Tuning a nanobody against an archaeal cyclic pyranopterin monophosphate synthase

The target is a probable cyclic pyranopterin monophosphate synthase from Archaea, or possibly one domain of it: MKDLTHVDEKGVKMVEVGHKDVVFRKAVAKGRIRLKPETIELIKAGKTKKGNVIAAAQIAGILAVKKTPELIPLCHPIPLTGVDITFEFGDDYIEATCEVRAYYKTGVEMEALTGVSVALLTIWDMVKAVEKDENGQYPFTRIEDIRVVEKVKGEE

The binder is a nanobody that starts as: QVQLQESGGGLVQAGGSLKLSCTASGLTSKIGTSGWFRQIARKKREFVASIQRITGFTNYLDSVKGRFIISRDDAKNTLYLQMNSLKPEDTAVYYCAASLTLGFLTSPERYNYWGQGTQVTVSS

The two are predicted to dock like this:
């Protein structure tokens, strides 16, 4: 039976990694934001009042990847060697994908998840005026299916 | 389906300029990222430049930054590569490529559609 690694009898702790080898690390995460089809078309046309939604989301996600240990306190600060955030469009969703690479002693999946999460939150914030109903609620808008889809440890 | 056709290659003296064009046809509205790659004989295709459709963000191989400019004309469904201050080491077959994914894409396997290539030869 595996035990929790960030918990001991005294509370939460950061996992010790000083003894581990530095090797290539990659993680890929994905997630989706569900939006009204007309909102998707506004985003593609670049006609939202807050500017280019995808450009903002891409940059915000990249910055968030670099700030992951500030947001997720028990993550080690990792010197990253690459961050890529990409998007694909469906009729009523946008899928964000974040790939993170490093040479380090621990994996970078939390960085990848953070990048996706903040990219999707940025999309939400930039389109919220057209996603709200008459009562100020979000009956359609959802962030869903945030997950790690690939981890690599060792050779590329 | 997207079909790509390059043009504008040729012979040019070192220090000169050349402008490549790539006309896209078919389901071009689905393209998220367009790019240029180059290939010297018996080597892997090398990333040169890319441009994202919706964001307008560009990315360049370090050795061509400041010399090459990627651009698009959406009305003509045409991608361009303006190549300035050309060097003999820029000699290669240049390929136009397109991806359905929007992002900073530097690996050839991220691109779904490819042109036939156009030869650029830079003489010393």
């Amino acid at each position: 039976m595996k035990d929790l690694t960030h918990v001991d009898e005294k509370g939460v702790k950061m996992v010790e990694v000083g003894h581990k080898d530095v090797v290539f690390r990659k993680a890929v995460a994905k997630g989706r934001i569900r939006l009204k089809p007309e909102t998707i078309e506004l985003i593609k046309a670049g006609k939202t009042k807050k500017g280019n939604v995808i450009a903002a989301a891409q940059i915000a996600g990249i910055l968030a990847v670099k700030k992951t240990p500030e947001l997720i306190p028990l993550c080690h600060p990792i010197p990253l060697t690459g961050v890529d955030i990409t998007f694909e469009f469906g009729d009523d969703y946008i899928e964000a994908t974040c790939e993170v690479r490093a040479y380090y002693k621990t994996g970078v999946e939390m960085e990848a998840l953070t990048g996706v999460s903040v990219a999707l939150l940025t999309i939400w914030d930039m389109v919220k005026a057209v996603e709200k109903d008459e009562n100020g609620q979000y009956p359609f808008t959802r962030i869903e299916d945030i997950r790690v889809v690939e981890k690599v440890k060792g050779e590329e | 389906q997207v079909q790509l056709q390059e043009s504008g290659g040729g012979l040019v003296q070192a220090g000169g300029s050349l402008k490549l064009s790539c006309t896209a046809s078919g389901l071009t509205s689905k393209i998220g990222t367009s790019g240029w790659f180059r290939q010297i004989a018996r080597k892997k295709r090398e990333f040169v430049a890319s441009i994202q459709r919706i964001t307008g963000f560009t990315n360049y191989l370090d050795s061509v930054k400041g010399r090459f400019i990627i651009s698009r004309d959406d009305a003509k469904n045409t991608l361009y590569l303006q190549m300035n201050s050309l060097k003999p080491e820029d000699t290669a077959v240049y390929y136009c490529a397109a991806s359905l994914t929007l992002g900073f894409l530097t690996s050839p396997e991220r691109y779904n559609y490819w042109g036939q290539g156009t030869q650029v030869t830079v003489s010393s």

Numbering runs sequentially along each chain and follows no antibody scheme. All structures and outcomes here are computed predictions, untested by experiment.

The site has a helical part, including target Lys44, Ile54, Ala55, Gln58 and Ile59, and a strand running from Asp84 to Phe89. The binder's CDR2 loop lies mainly against the helices, while CDR3 meets the strand and also reaches target Ile54 and Gln58. Each variant adds one mutation to the best design so far, called the template, and is compared with it.

What happens with p.Thr101Ile in CDR3, where the threonine rests against target Thr86 and Glu88 and hydrogen bonds to the latter? The variant ranks higher and becomes the template. Isoleucine keeps both neighbours without the hydrogen bond, which suggests that nonpolar packing is worth more here than that polar link.

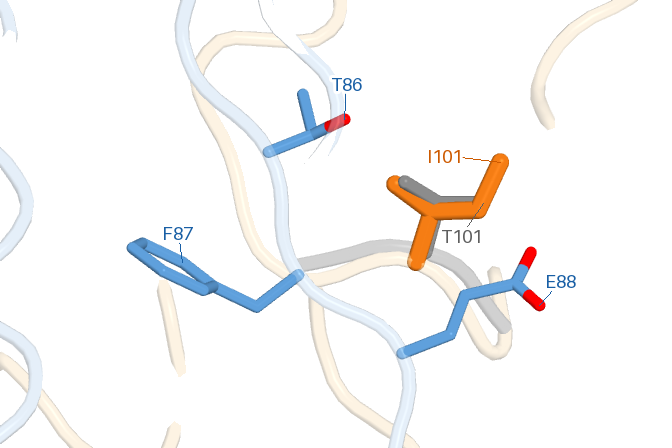
The p.Thr101Ile mutation, with the old side chain gray, the new one orange, and target Thr86, Phe87 and Glu88 blue. Throughout, dashed lines are the polar contacts of just the one model drawn; the discussion ignores those that don't recur across predictions.

Next door, binder Leu102 contacts target Ile54 and Phe87, and its backbone hydrogen bonds to that of Phe87. How does p.Leu102Arg fare? It is a large predicted loss, and the binder cannot be placed reliably. A long, charged side chain probably suits these hydrophobic surroundings poorly.

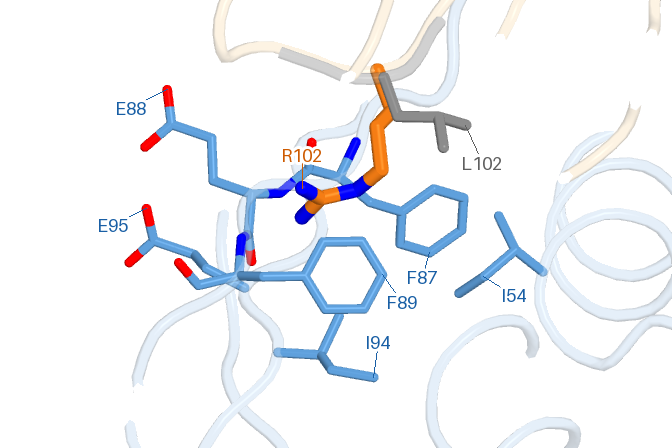
The p.Leu102Arg variant laid onto the template's pose, near target Ile54, Phe87 and Phe89.

What about p.Leu100Ile, at a CDR3 residue that only grazes target Phe87 and Glu88? The ranking is essentially unchanged, so the template keeps leucine. Isoleucine makes the same faint contact, and moving a branch presumably matters little at the fringe of the interface.

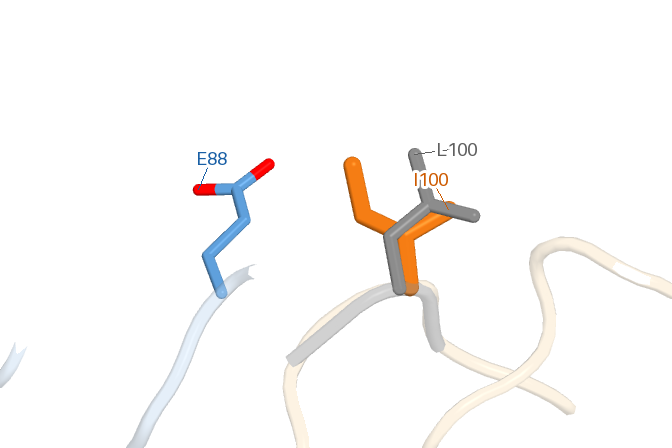
The p.Leu100Ile mutation beside target Glu88.

In CDR2, Phe57 lies against target Ala55, Gln58 and Ile59. What does p.Phe57Thr do? This variant ranks far lower and has no dependable pose. A small, polar threonine probably cannot cover the helical surface that the ring spans.

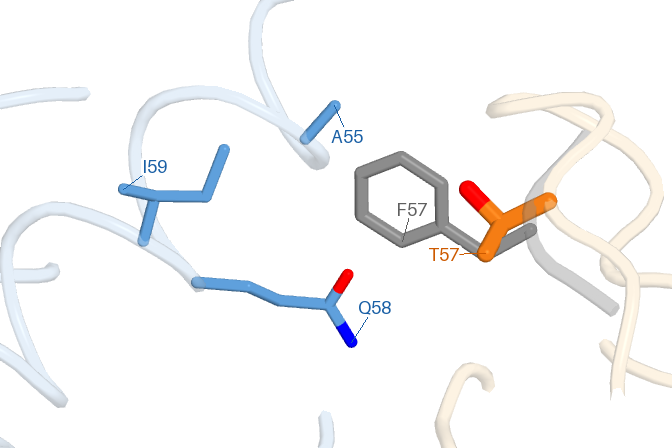
The p.Phe57Thr mutation with target Ala55, Gln58 and Ile59.

And if p.Phe57Ile offers those same helical residues a branched hydrocarbon in place of the ring? The design is predicted to bind far worse, with its placement uncertain. Hydrophobicity alone seems insufficient, so the ring's reach or flat shape may be what counts.

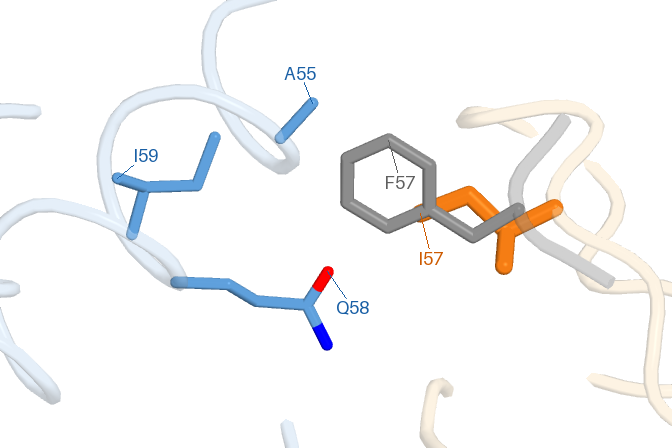
Target Ala55, Gln58 and Ile59 around the p.Phe57Ile mutation.

Where does p.Phe57Pro rank, exchanging that helix-facing aromatic ring for one closed onto the backbone? Far below the template, and no trustworthy pose emerges. Proline has little reach and may also distort the loop.

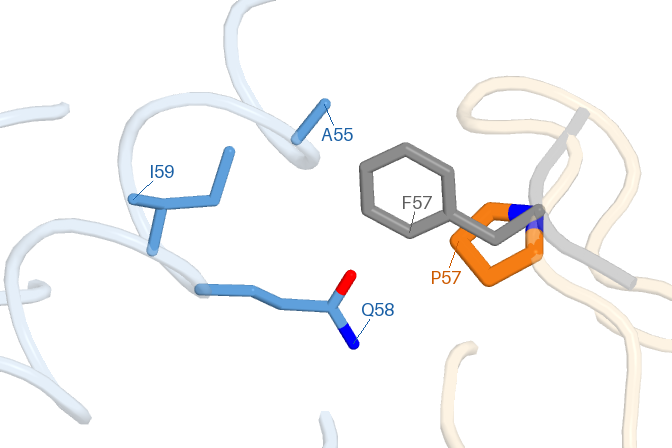
The p.Phe57Pro mutation next to target Ala55, Gln58 and Ile59.

Back in CDR3, Gly103 lightly brushes target Gln58, Ile85 and Thr86. What follows from p.Gly103Asp? A large predicted loss, leaving no reliable contacts to inspect. There may be no room for a side chain, or the loop may need a backbone shape that glycine adopts most easily.

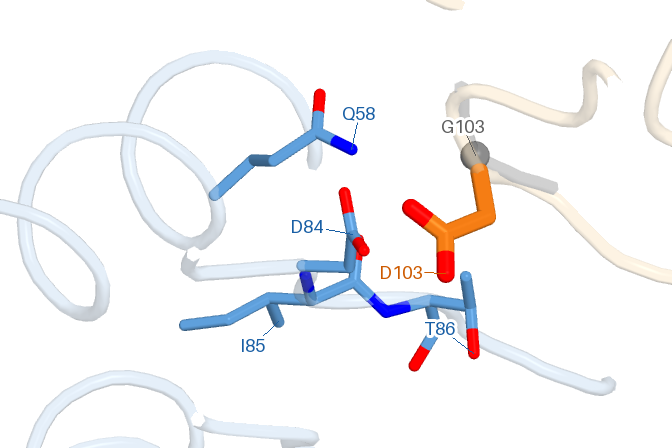
The p.Gly103Asp variant superimposed on the template's pose, with target Gln58, Asp84, Ile85 and Thr86.

How does the design respond to p.Thr55Tyr in CDR2, where threonine sits against target Ile54 and Ala55? It ranks much lower, and its position on the target is unresolved. The likely difficulty is fitting a large ring so close to the helix.

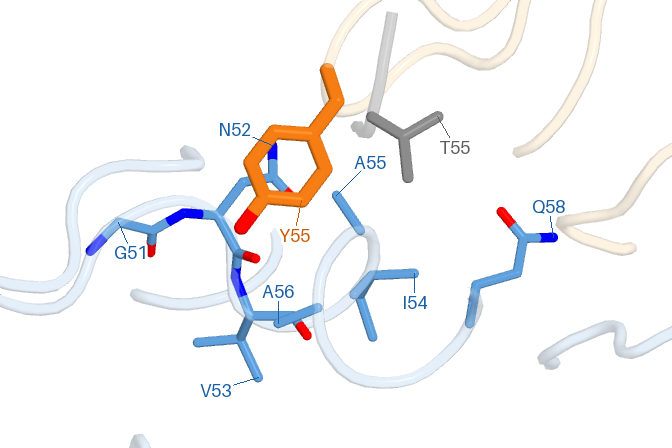
The p.Thr55Tyr variant placed in the template's pose, near target Asn52, Ile54 and Ala55.

What does p.Leu102Phe bring to the CDR3 position that touches target Ile54 and Phe87? The variant is predicted to bind worse. Phenylalanine retains the backbone hydrogen bond to target Phe87 but packs against Phe89 instead. Meanwhile the binder's own Ile54 loses its contacts with target Ile54 and Phe89, so the ring appears to compete with CDR2 for the same surface.

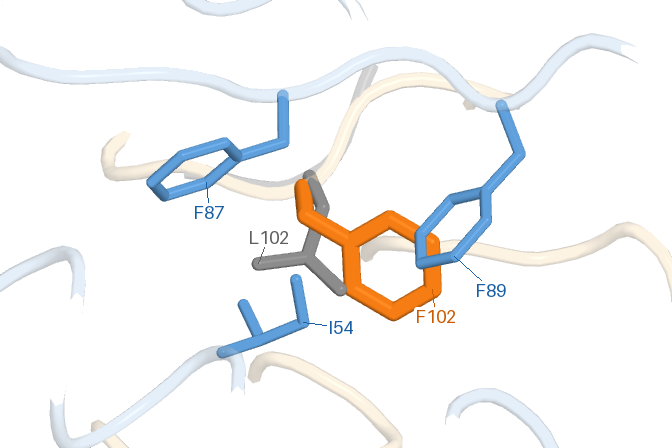
The p.Leu102Phe mutation among target Ile54, Phe87 and Phe89.

Suppose p.Phe57Ala leaves a methyl group where the binder's ring meets target Ala55, Gln58 and Ile59: what then? The predicted loss is large, and no pose can be trusted. As with the other replacements here, lost aromatic coverage of the helix is the simplest explanation.

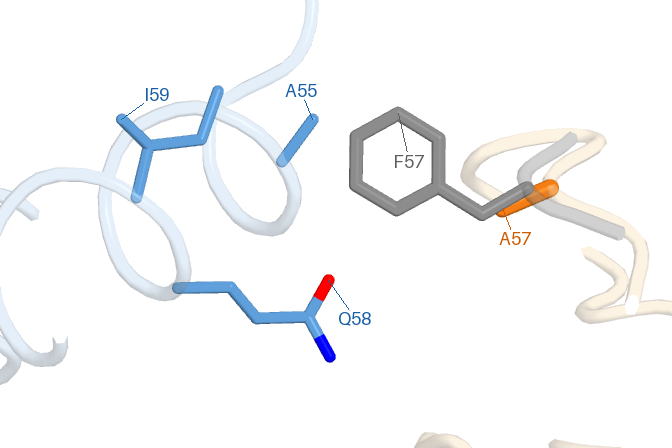
The p.Phe57Ala mutation facing target Ala55, Gln58 and Ile59.

What is the effect of p.Thr55Trp, replacing the binder threonine that leans on target Ile54 and Ala55? The variant ranks far lower, without a well-defined placement. Together with the tyrosine result, this points to a space too tight for bulky aromatics.

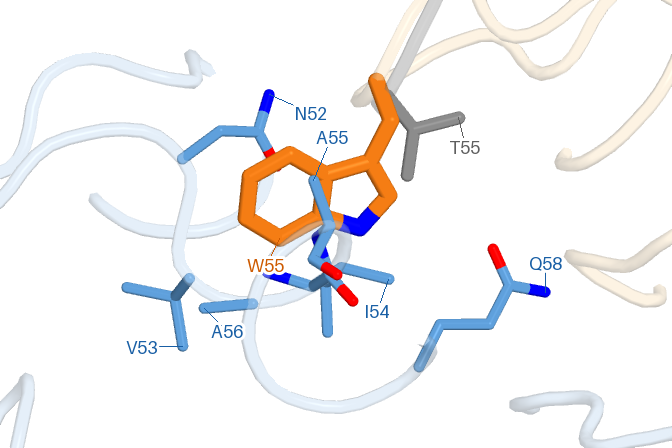
The p.Thr55Trp variant overlaid on the template's pose, beside target Asn52, Ile54, Ala55 and Gln58.

How about p.Leu102Val, which shortens the binder side chain touching target Ile54 and Phe87? It gives a predicted gain and joins Ile101 in the template. Valine keeps the backbone hydrogen bond to target Phe87 but shows neither of leucine's packing contacts, so the contacts do not explain the gain. Perhaps its preference for extended backbone shapes helps it pair with the strand.

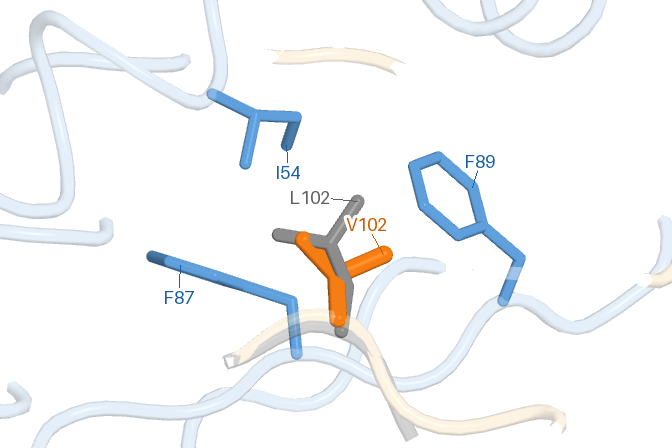
The p.Leu102Val mutation with target Ile54, Phe87 and Phe89.

With valine now beside it, binder Gly103 still skims target Gln58, Ile85 and Thr86. Where does p.Gly103Glu land? Far below the template, with no reliable pose. A longer, more flexible acid apparently meets the same obstacle as aspartate.

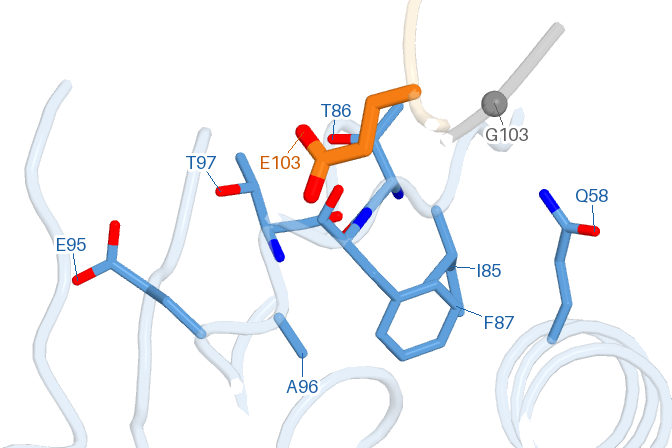
The p.Gly103Glu variant laid onto the template's pose, near target Gln58, Ile85, Thr86 and Phe87.

What if p.Gly103Asn puts a neutral amide at that same lightly touching position? The variant is predicted to bind far worse, and its placement is again uncertain. Charge alone therefore cannot account for the losses here, and limited space or a need for glycine's flexibility is more plausible.

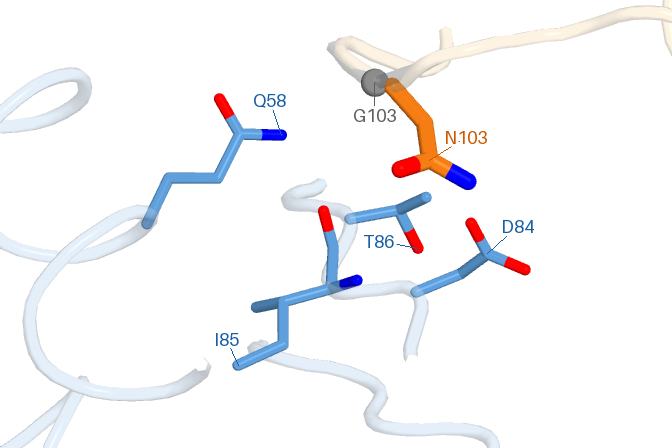
The p.Gly103Asn variant set into the template's pose, with target Gln58, Asp84, Ile85 and Thr86.

Over in CDR1, Gly32 makes no consistent contact with the target. What comes of p.Gly32Phe? It ranks far higher and is carried into the template. The ring settles against target Lys44 and Phe89, and binder Val102 now packs against target Phe87. The gain probably comes from extending the interface, since phenylalanine suits both an aromatic neighbour and the hydrocarbon stem of lysine.

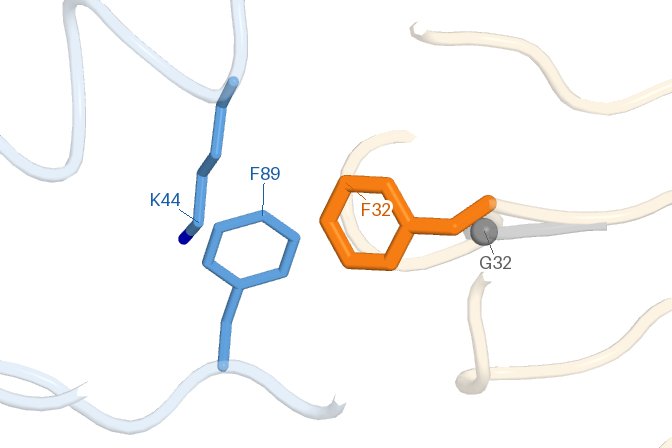
The p.Gly32Phe mutation beside target Lys44 and Phe89.

Binder Ile101 lies across target Thr86 and Glu88. How does p.Ile101Tyr compare? It is a predicted loss, so isoleucine stays. Tyrosine keeps the contact with Glu88 but gives up Thr86, although binder Val102 gains a contact with target Ile54. A compact, branched side chain seems to fit this stretch of strand better.

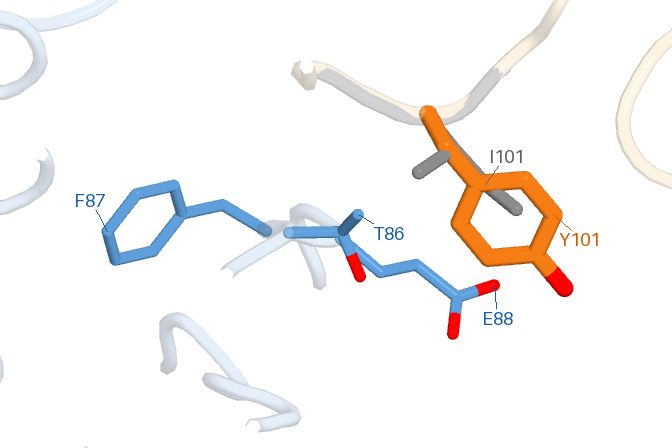
The p.Ile101Tyr mutation alongside target Thr86, Phe87 and Glu88.

What does p.Thr55Tyr do in a template that now carries Phe32 and Val102, with the threonine still against target Ile54 and Ala55? It again ranks far lower, but this time there is a pose to read. Tyrosine contacts target Gly46 and Asn52 instead. Binder Ile54 loses its backbone hydrogen bond to target Asn52 and its packing against target Ile54, while binder Phe57 loses target Ile59. Binder Val102 gains target Phe89, and binder Arg110 hydrogen bonds to target Thr86, but these additions apparently cannot offset the disturbance of CDR2.

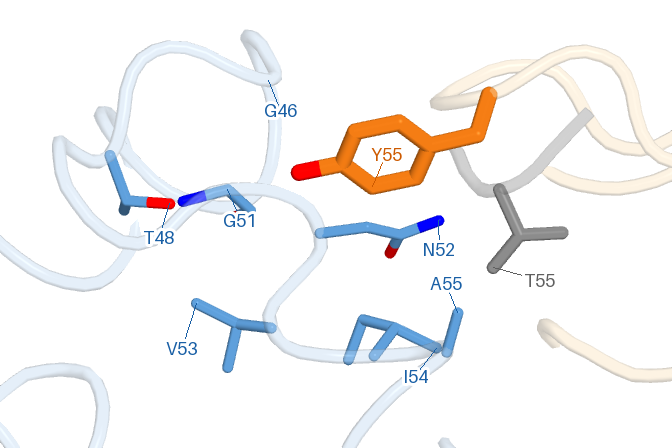
The p.Thr55Tyr mutation with target Gly46, Asn52, Ile54 and Ala55.

The best design combines p.Gly32Phe, p.Thr101Ile and p.Leu102Val, ranks far above the start, and has a confidently predicted interface: QVQLQESGGGLVQAGGSLKLSCTASGLTSKIFTSGWFRQIARKKREFVASIQRITGFTNYLDSVKGRFIISRDDAKNTLYLQMNSLKPEDTAVYYCAASLIVGFLTSPERYNYWGQGTQVTVSS

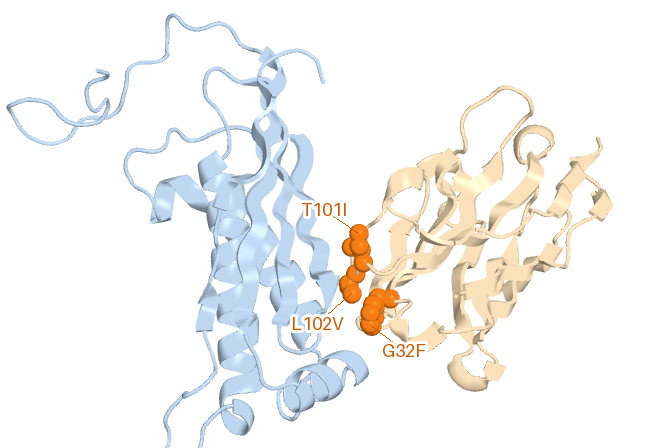
The whole final complex, with the target pale blue, the binder pale orange, and the side chains that differ from the start as orange spheres.

So what does this target want from a binder? The predictions favor a largely hydrophobic surface supported by backbone hydrogen bonds. On the helical side, they favor the aromatic binder Phe57 over target Ala55 and Ile59, and a compact Thr55 against target Ile54 and Ala55. Binder Phe32 adds a ring against target Lys44 and Phe89. Binder Ile54 touches target Lys44, Ile54 and Phe89 and makes a backbone hydrogen bond to Asn52, while binder Phe104 covers target Gln58, though no variant tests either position.

Along the strand, the predictions favor compact, branched side chains: binder Ile101 across target Thr86 and Glu88, and binder Val102 paired backbone to backbone with target Phe87, followed by glycine at binder position 103. They argue against giving up the binder's ring at 57, putting bulky aromatics at 55, 101 or 102, placing arginine at 102, or adding an acid or amide at 103.